# Fitting a nanobody to a DUF4326 surface

An aspartate sits just past the end of a helix in the DUF4326 domain-containing protein from Sphingomonadaceae. It belongs to the patch of helices and loops covered by our starting nanobody.

Target: MITGNRRASGPPETFGNRPRRLQRTRRRNAFTPAGAIYVGRPTLWSNPFAGRPHIGHARSVILYRAWLADDLTPRILAAAGFGMDEIRTLARWRRRLLKALPRIAGKNLQCWCPTTSSWCHADVLLALANGATAE

Starting nanobody: QVQLQESGGGLVQAGGSLRLSCAASGSVNSKAIMGWYRQAPGKQREFVAISSSTGTTYAGSVKGRFTISRDNAKNTVYLQMNSLEPEDTAVYYCNVLTSSGEYWGQGTQVTVSA

Here is the predicted structure of the unmutated complex.
């Protein structure tokens, strides 16, 4: 079993029932199971870096984590193609998201990514809201 | 690489206070999100509090009783727990979210007796 940084031994799991990522699909008419929260667009929880022409999916999740950790300076965001009004919007959005974090605590989070995908912003949210680790 | 070590847990009577500490080894910038989570026997781990560059967020069950603070010079986050109740009994875990990953401590036991 591999447990590096995000793979390091996280807090011991003495209880097997933990919140997890769910996939939203059109085959199920985009159904959100009871008790789960959809975290894609256009929700507060969505990834503002996803779907941009010059940002691949994996990098968008890396930027999402860096954004929440307040490690994206205005200069870095400008270089990634964000204008000043957008940069200010991202700062306010981050604040609202972190304040709202208890609303998703203990709940499964649904996004469009396959549950087997190595890169999904919902995993960042799960870790932050619940202290759960994927391993 | 960041390693976390919690301390300050123990046994305390209801109404009492404890202060938990979580020291981070390695490079953690002052803007990283540091937080506390807890897990009681037979229950899911639950959110307690986080400290970020824009302020703090608390679970409703601890708001007004617990205070998170941080000392960036020591790379340490604290949880001051006042007016403790038996339902606060749990293993308390520290967490740091950085741009490179999430890091967890091993936990410290808090037991609140009636």
């Amino acid at each position: 079993m591999i447990t590096g940084n995000r793979r390091a031994s996280g807090p011991p799991e003495t209880f097997g029932n933990r919140p997890r990522r769910l996939q939203r699909t059109r085959r199920r008419n985009a159904f959100t199971p009871a008790g789960a929260i959809y975290v894609g667009r256009p929700t507060l929880w969505s990834n503002p870096f996803a779907g941009r022409p010059h940002i691949g999916h994996a990098r968008s999740v890396i930027l999402y984590r860096a954004w929440l950790a307040d490690d994206l300076t205005p200069r870095i965001l400008a270089a990634a193609g964000f204008g000043m009004d957008e940069i200010r919007t991202l700062a306010r959005w981050r604040r609202r998201l972190l304040k709202a974090l208890p609303r998703i605590a203990g709940k499964n989070l649904q996004c469009w990514c396959p549950t087997t995908s190595s890169w999904c912003h919902a995993d960042v949210l799960l870790a932050l809201a619940n202290g759960a680790t994927a391993e | 690489q960041v390693q976390l070590q919690e301390s300050g847990g123990g046994l305390v009577q209801a109404g009492g206070s404890l202060r938990l500490s979580c020291a981070a080894s390695g490079s953690v910038n002052s803007k990283a999100i540091m937080g506390w989570y807890r897990q009681a026997p037979g229950k899911q781990r639950e959110f307690v509090a986080i400290s970020s560059s824009t302020g703090t967020t608390y679970a409703g069950s601890v708001k007004g009783r617990f205070t998170i603070s941080r000392d960036n010079a020591k790379n340490t986050v604290y949880l001051q727990m006042n007016s403790l109740e038996p339902e606060d009994t749990a293993v308390y875990y520290c967490n740091v979210l950085t741009s490179s990953g999430e890091y967890w401590g091993q936990g410290t036991q808090v037991t609140v007796s009636a």

All structures and binding changes here come from computational modelling, not measurement. Residues are numbered sequentially along each chain, without an antibody numbering scheme.

That aspartate is the target's D70, which meets the binder's CDR1 and CDR2. CDR3 lies near target R65 and D71, while the framework covers the stretch around target L128 and G131. Each variant puts one mutation into the reference, the best design so far.

## The edges of CDR2 and CDR1

Would swapping the reference for the T57->N variant improve our hit?

Result: No, a large predicted setback. In CDR2, T57 hydrogen-bonds to the backbone of target L98 and rests against K99 and P102. With asparagine, no reliable pose emerges, perhaps because threonine's compact, branched shape is gone.

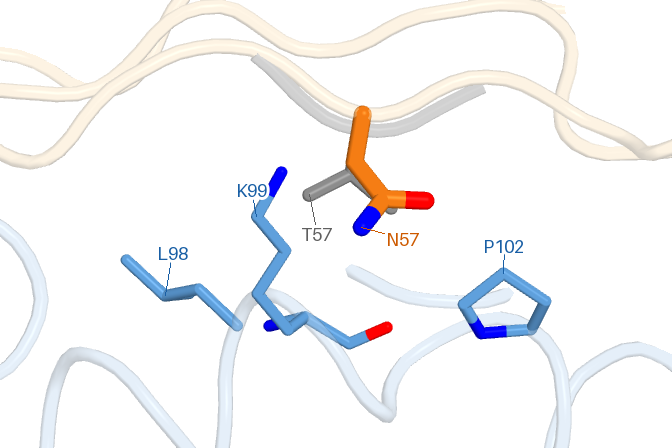
T57->N overlaid on the earlier pose near target L98, K99 and P102, with the old side chain gray, the new one orange and the target blue. In every panel, a dashed line is a polar contact in that particular model; some don't hold up in repeat predictions, and the text doesn't count them.

Is a colleague right to expect poorer binding from Y58->R?

Result: Yes, far poorer in the model. This CDR2 tyrosine only grazes target P102, yet arginine leaves the complex without a convincing arrangement. So slight a contact does not explain the loss.

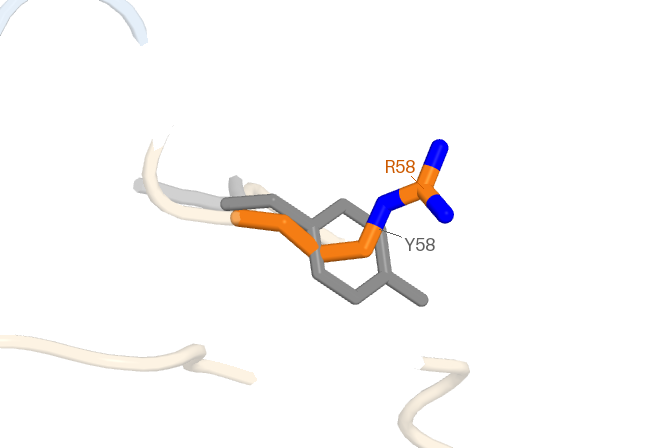
Y58->R overlaid on the earlier pose, with no target residue close enough to draw.

Is binding lost with A32->Y?

Result: Yes, predicted binding declines sharply. A32 in CDR1 brushes target A69, and the tyrosine variant cannot be placed with confidence. An aromatic ring may need more room than this spot offers.

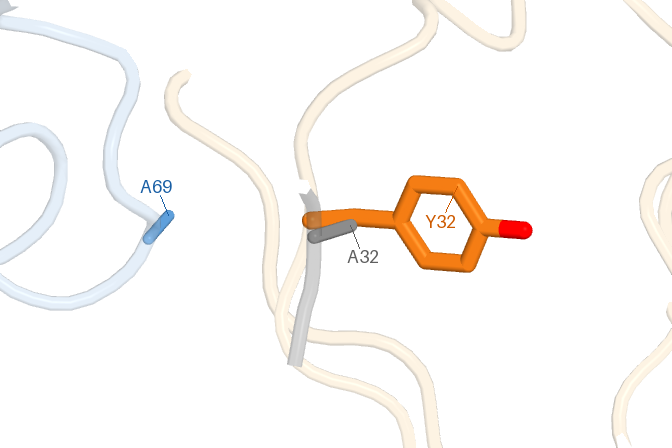
A32->Y beside target A69.

## The tip of CDR3

Does S100->A leave the binder better or worse off than the reference?

Result: Neither; computed binding looks about equal. Serine and alanine both just reach target R65, so the hydroxyl seems dispensable. Elsewhere, binder R45 loses its salt bridge to target E13 without evident cost.

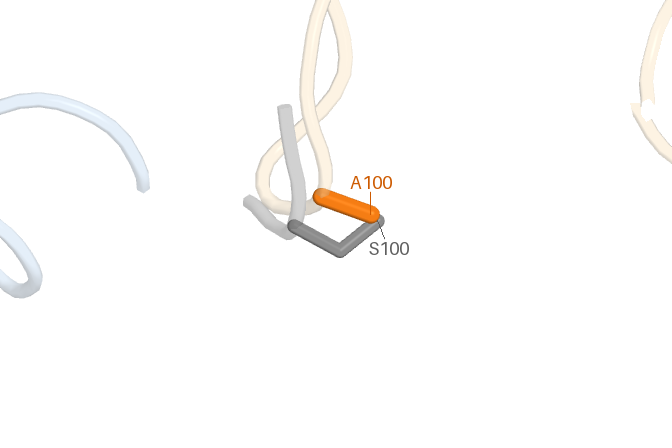
S100->A, with no target residue near enough to show.

Would you expect S99->E to loosen the binder's hold?

Result: Yes, the modelled hold loosens greatly. S99 nestles against target A66 and D71 and hydrogen-bonds to the latter. Glutamate yields no dependable pose, plausibly because it pushes a longer, negative side chain toward an aspartate.

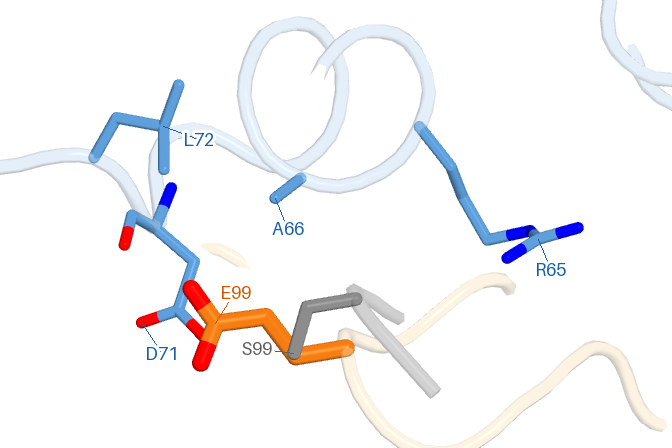
S99->E overlaid on the earlier pose near target R65, A66, D71 and L72.

Would the S99->G variant improve our hit?

Result: Yes, a predicted improvement, and it becomes the reference. Glycine gives up serine's packing but hydrogen-bonds to target D71 through its backbone, while binder Q44 picks up target R18. Having no side chain may let the loop settle more comfortably.

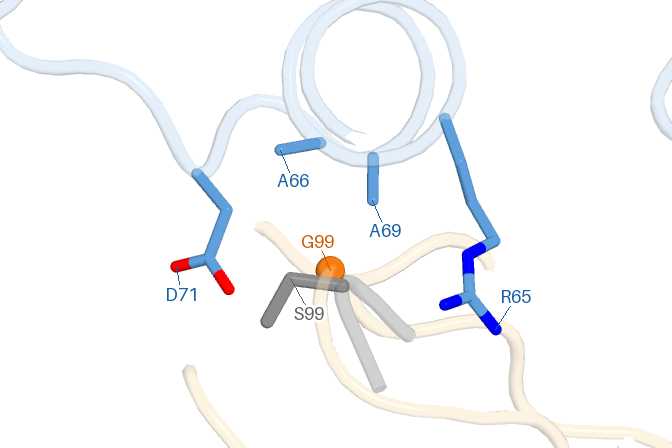
S99->G among target R65, A66, A69 and D71.

## Around the target's aspartate pair

Is it true that S53->K binds more poorly than the reference?

Result: Yes, much more poorly by prediction. S53 in CDR2 hydrogen-bonds to both D70 and R94 of the target. Lysine might suit the aspartate, but no trustworthy pose is found; its length and its charge near R94 are likely problems.

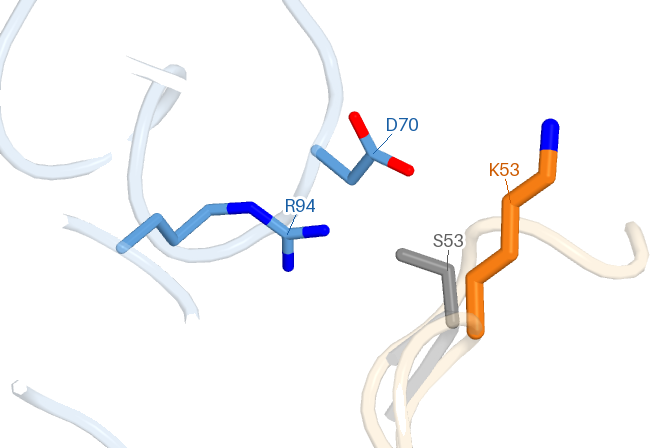
S53->K overlaid on the earlier pose beside target D70 and R94.

Is binding lost with G99->H?

Result: Yes, computed binding falls steeply. Glycine's backbone bond to target D71 gives way to an uncertain pose. Histidine's ring probably crowds this close approach.

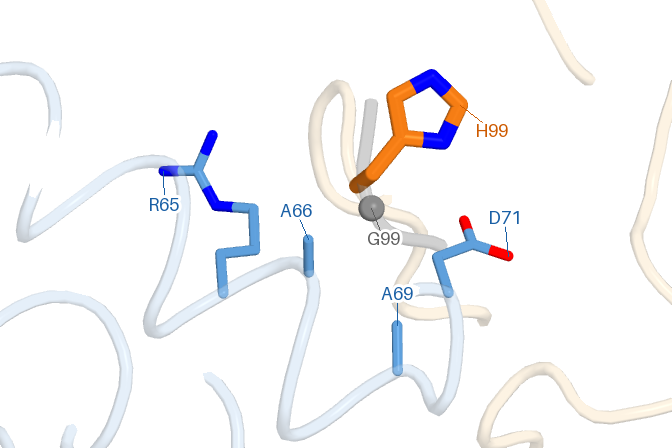
G99->H near target R65, A66, A69 and D71.

How does the G99->W variant compare with the reference?

Result: It binds far worse, the model predicts. Tryptophan keeps the backbone bond to target D71, adds one to R65 and packs against A66 and D71; binder I33 also gains target L68. These gains do not explain the decline, though every large residue tried here fares badly, suggesting that bulk strains the fit.

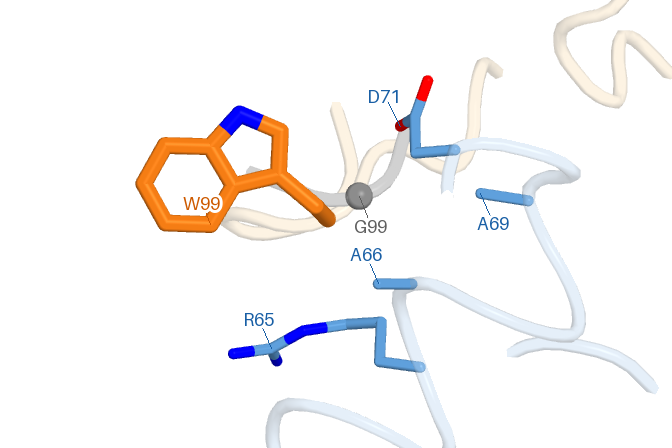
G99->W near target R65, A66, A69 and D71.

Would you expect N29->D to weaken the grip?

Result: Yes, the predicted grip is much weaker. In the reference, N29 of CDR1 hydrogen-bonds to target D71, whereas the variant has no well-defined pose. Aspartate cannot normally donate that bond, and its charge probably clashes with target D70 and D71.

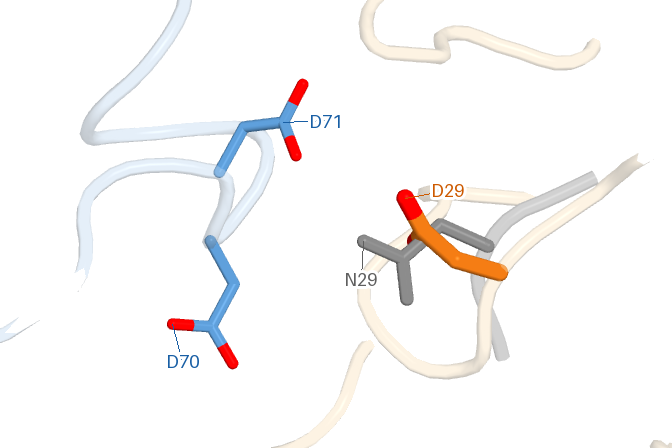
N29->D overlaid on the earlier pose beside target D70 and D71.

## The flanks of CDR3 and CDR2

Would switching to S100->K improve our hit?

Result: No, it is a lateral change in the model. Serine skims target R65 and D71, and lysine skims only R65. With alanine also tolerated, this side chain seems to contribute little.

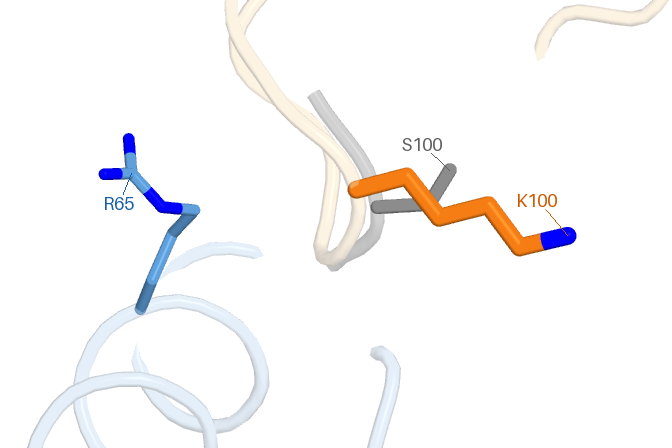
S100->K near target R65.

Is a colleague right that T57->Q binds more poorly?

Result: Yes, predicted binding is far poorer. As with asparagine, threonine's contacts with target L98, K99 and P102 give way to an unresolved pose. An amide can hydrogen-bond too, so polarity alone appears insufficient.

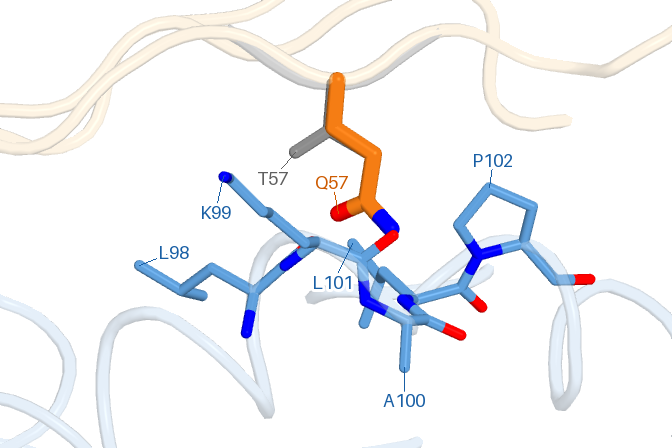
T57->Q overlaid on the earlier pose along target L98 to P102.

Is binding lost with T54->Q?

Result: Yes, modelled binding drops heavily. Both residues lean on target R95 from CDR2, but with glutamine the binder's pose shifts. The longer side chain may keep that contact only by displacing the nanobody.

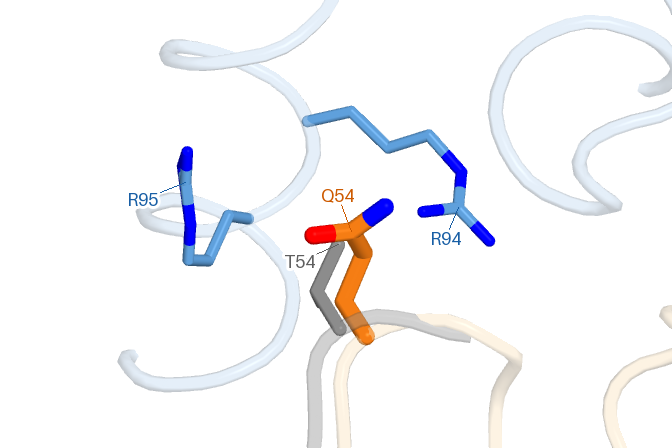
T54->Q beside target R94 and R95.

With E102->N, does the nanobody fare better or worse than the reference?

Result: Better, by prediction, and this variant is the new reference. The CDR3 glutamate lightly touches target A127 and A132; asparagine touches only A127. Meanwhile, binder G99 gains a backbone hydrogen bond to target R65, so the shorter, neutral residue may help indirectly by letting the loop adjust.

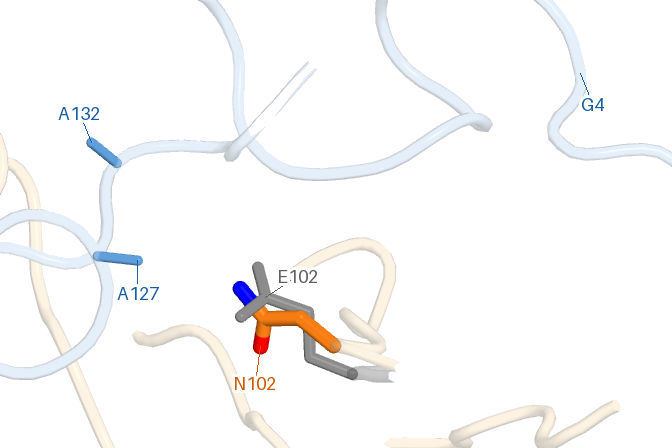
E102->N near target G4, A127 and A132.

## Against the target's helices

Would you expect T57->V to loosen the hold?

Result: No, the computed hold is about unchanged, and threonine stays. Valine still packs against target P102 but loses K99 and the hydrogen bond to L98. Binder R45 also loses its hydrogen bond to target G131, and binder S53 its packing on D70. Since valine mimics threonine's shape and both amides fare badly, shape appears to matter more than the hydroxyl.

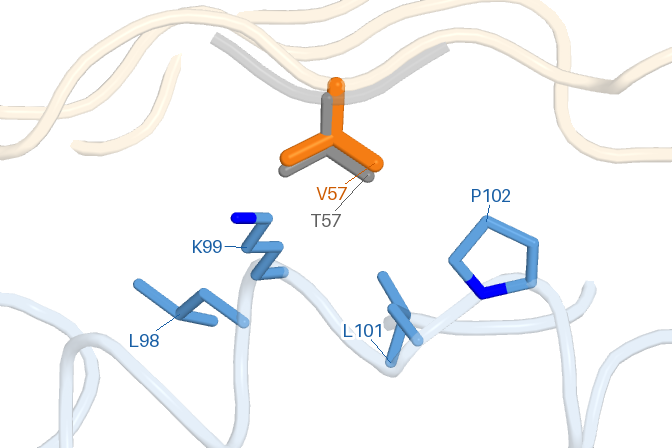
T57->V beside target L98, K99, L101 and P102.

Would the L97->F variant improve our hit?

Result: Yes, a predicted improvement, and it is kept. Leucine in CDR3 packs against target R65, while phenylalanine also reaches A69 and L128. Binder T98 and G101 gain backbone hydrogen bonds to R65. The ring seems to fill a largely nonpolar gap between helices, outweighing the contacts lost between binder N29, I33 and Y37 and target D71, A69 and L128, respectively.

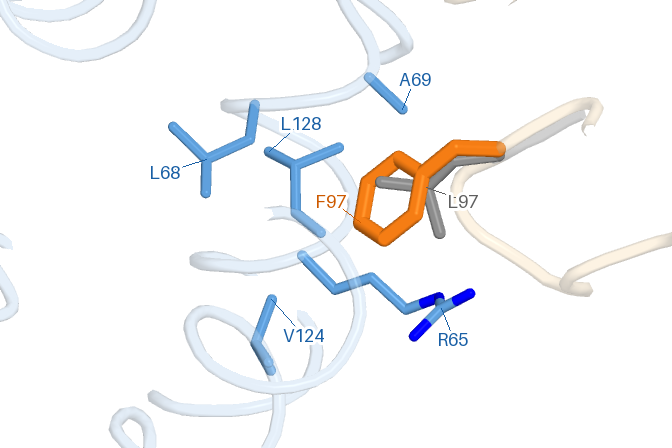
L97->F among target R65, L68, A69, V124 and L128.

## The whole interface

The best design carries L97->F/S99->G/E102->N, all in CDR3. It is predicted to bind far better than the start, with a confidently modelled interface.

Final nanobody: QVQLQESGGGLVQAGGSLRLSCAASGSVNSKAIMGWYRQAPGKQREFVAISSSTGTTYAGSVKGRFTISRDNAKNTVYLQMNSLEPEDTAVYYCNVFTGSGNYWGQGTQVTVSA

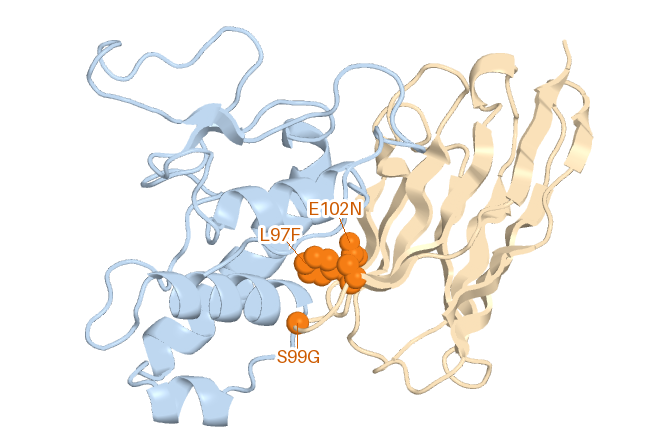
The final complex, with the target pale blue, the binder pale orange and the changed side chains as orange spheres.

The predictions favor a CDR3 that offers an aromatic ring at 97 to target R65, A69 and L128, with its backbone hydrogen-bonding to R65 and D71. Glycine does best at binder position 99, and asparagine beats glutamate at 102. Position 100 accepts serine, alanine or lysine.

In CDR2, they favor short side chains: serine at 53 between target D70 and R94, threonine at 54 against R95, and threonine or valine at 57 against P102. Binder I33 and F47 cover the target's leucines, while Y37 and Q44 hydrogen-bond to the backbone of target L128 and N17, though none of these binder positions is varied here.

The changes to avoid, by the same predictions, are bulk at binder positions 32 and 99, acidic residues facing the target's aspartate pair, longer side chains at 53 and 54, amides at 57 and arginine at 58.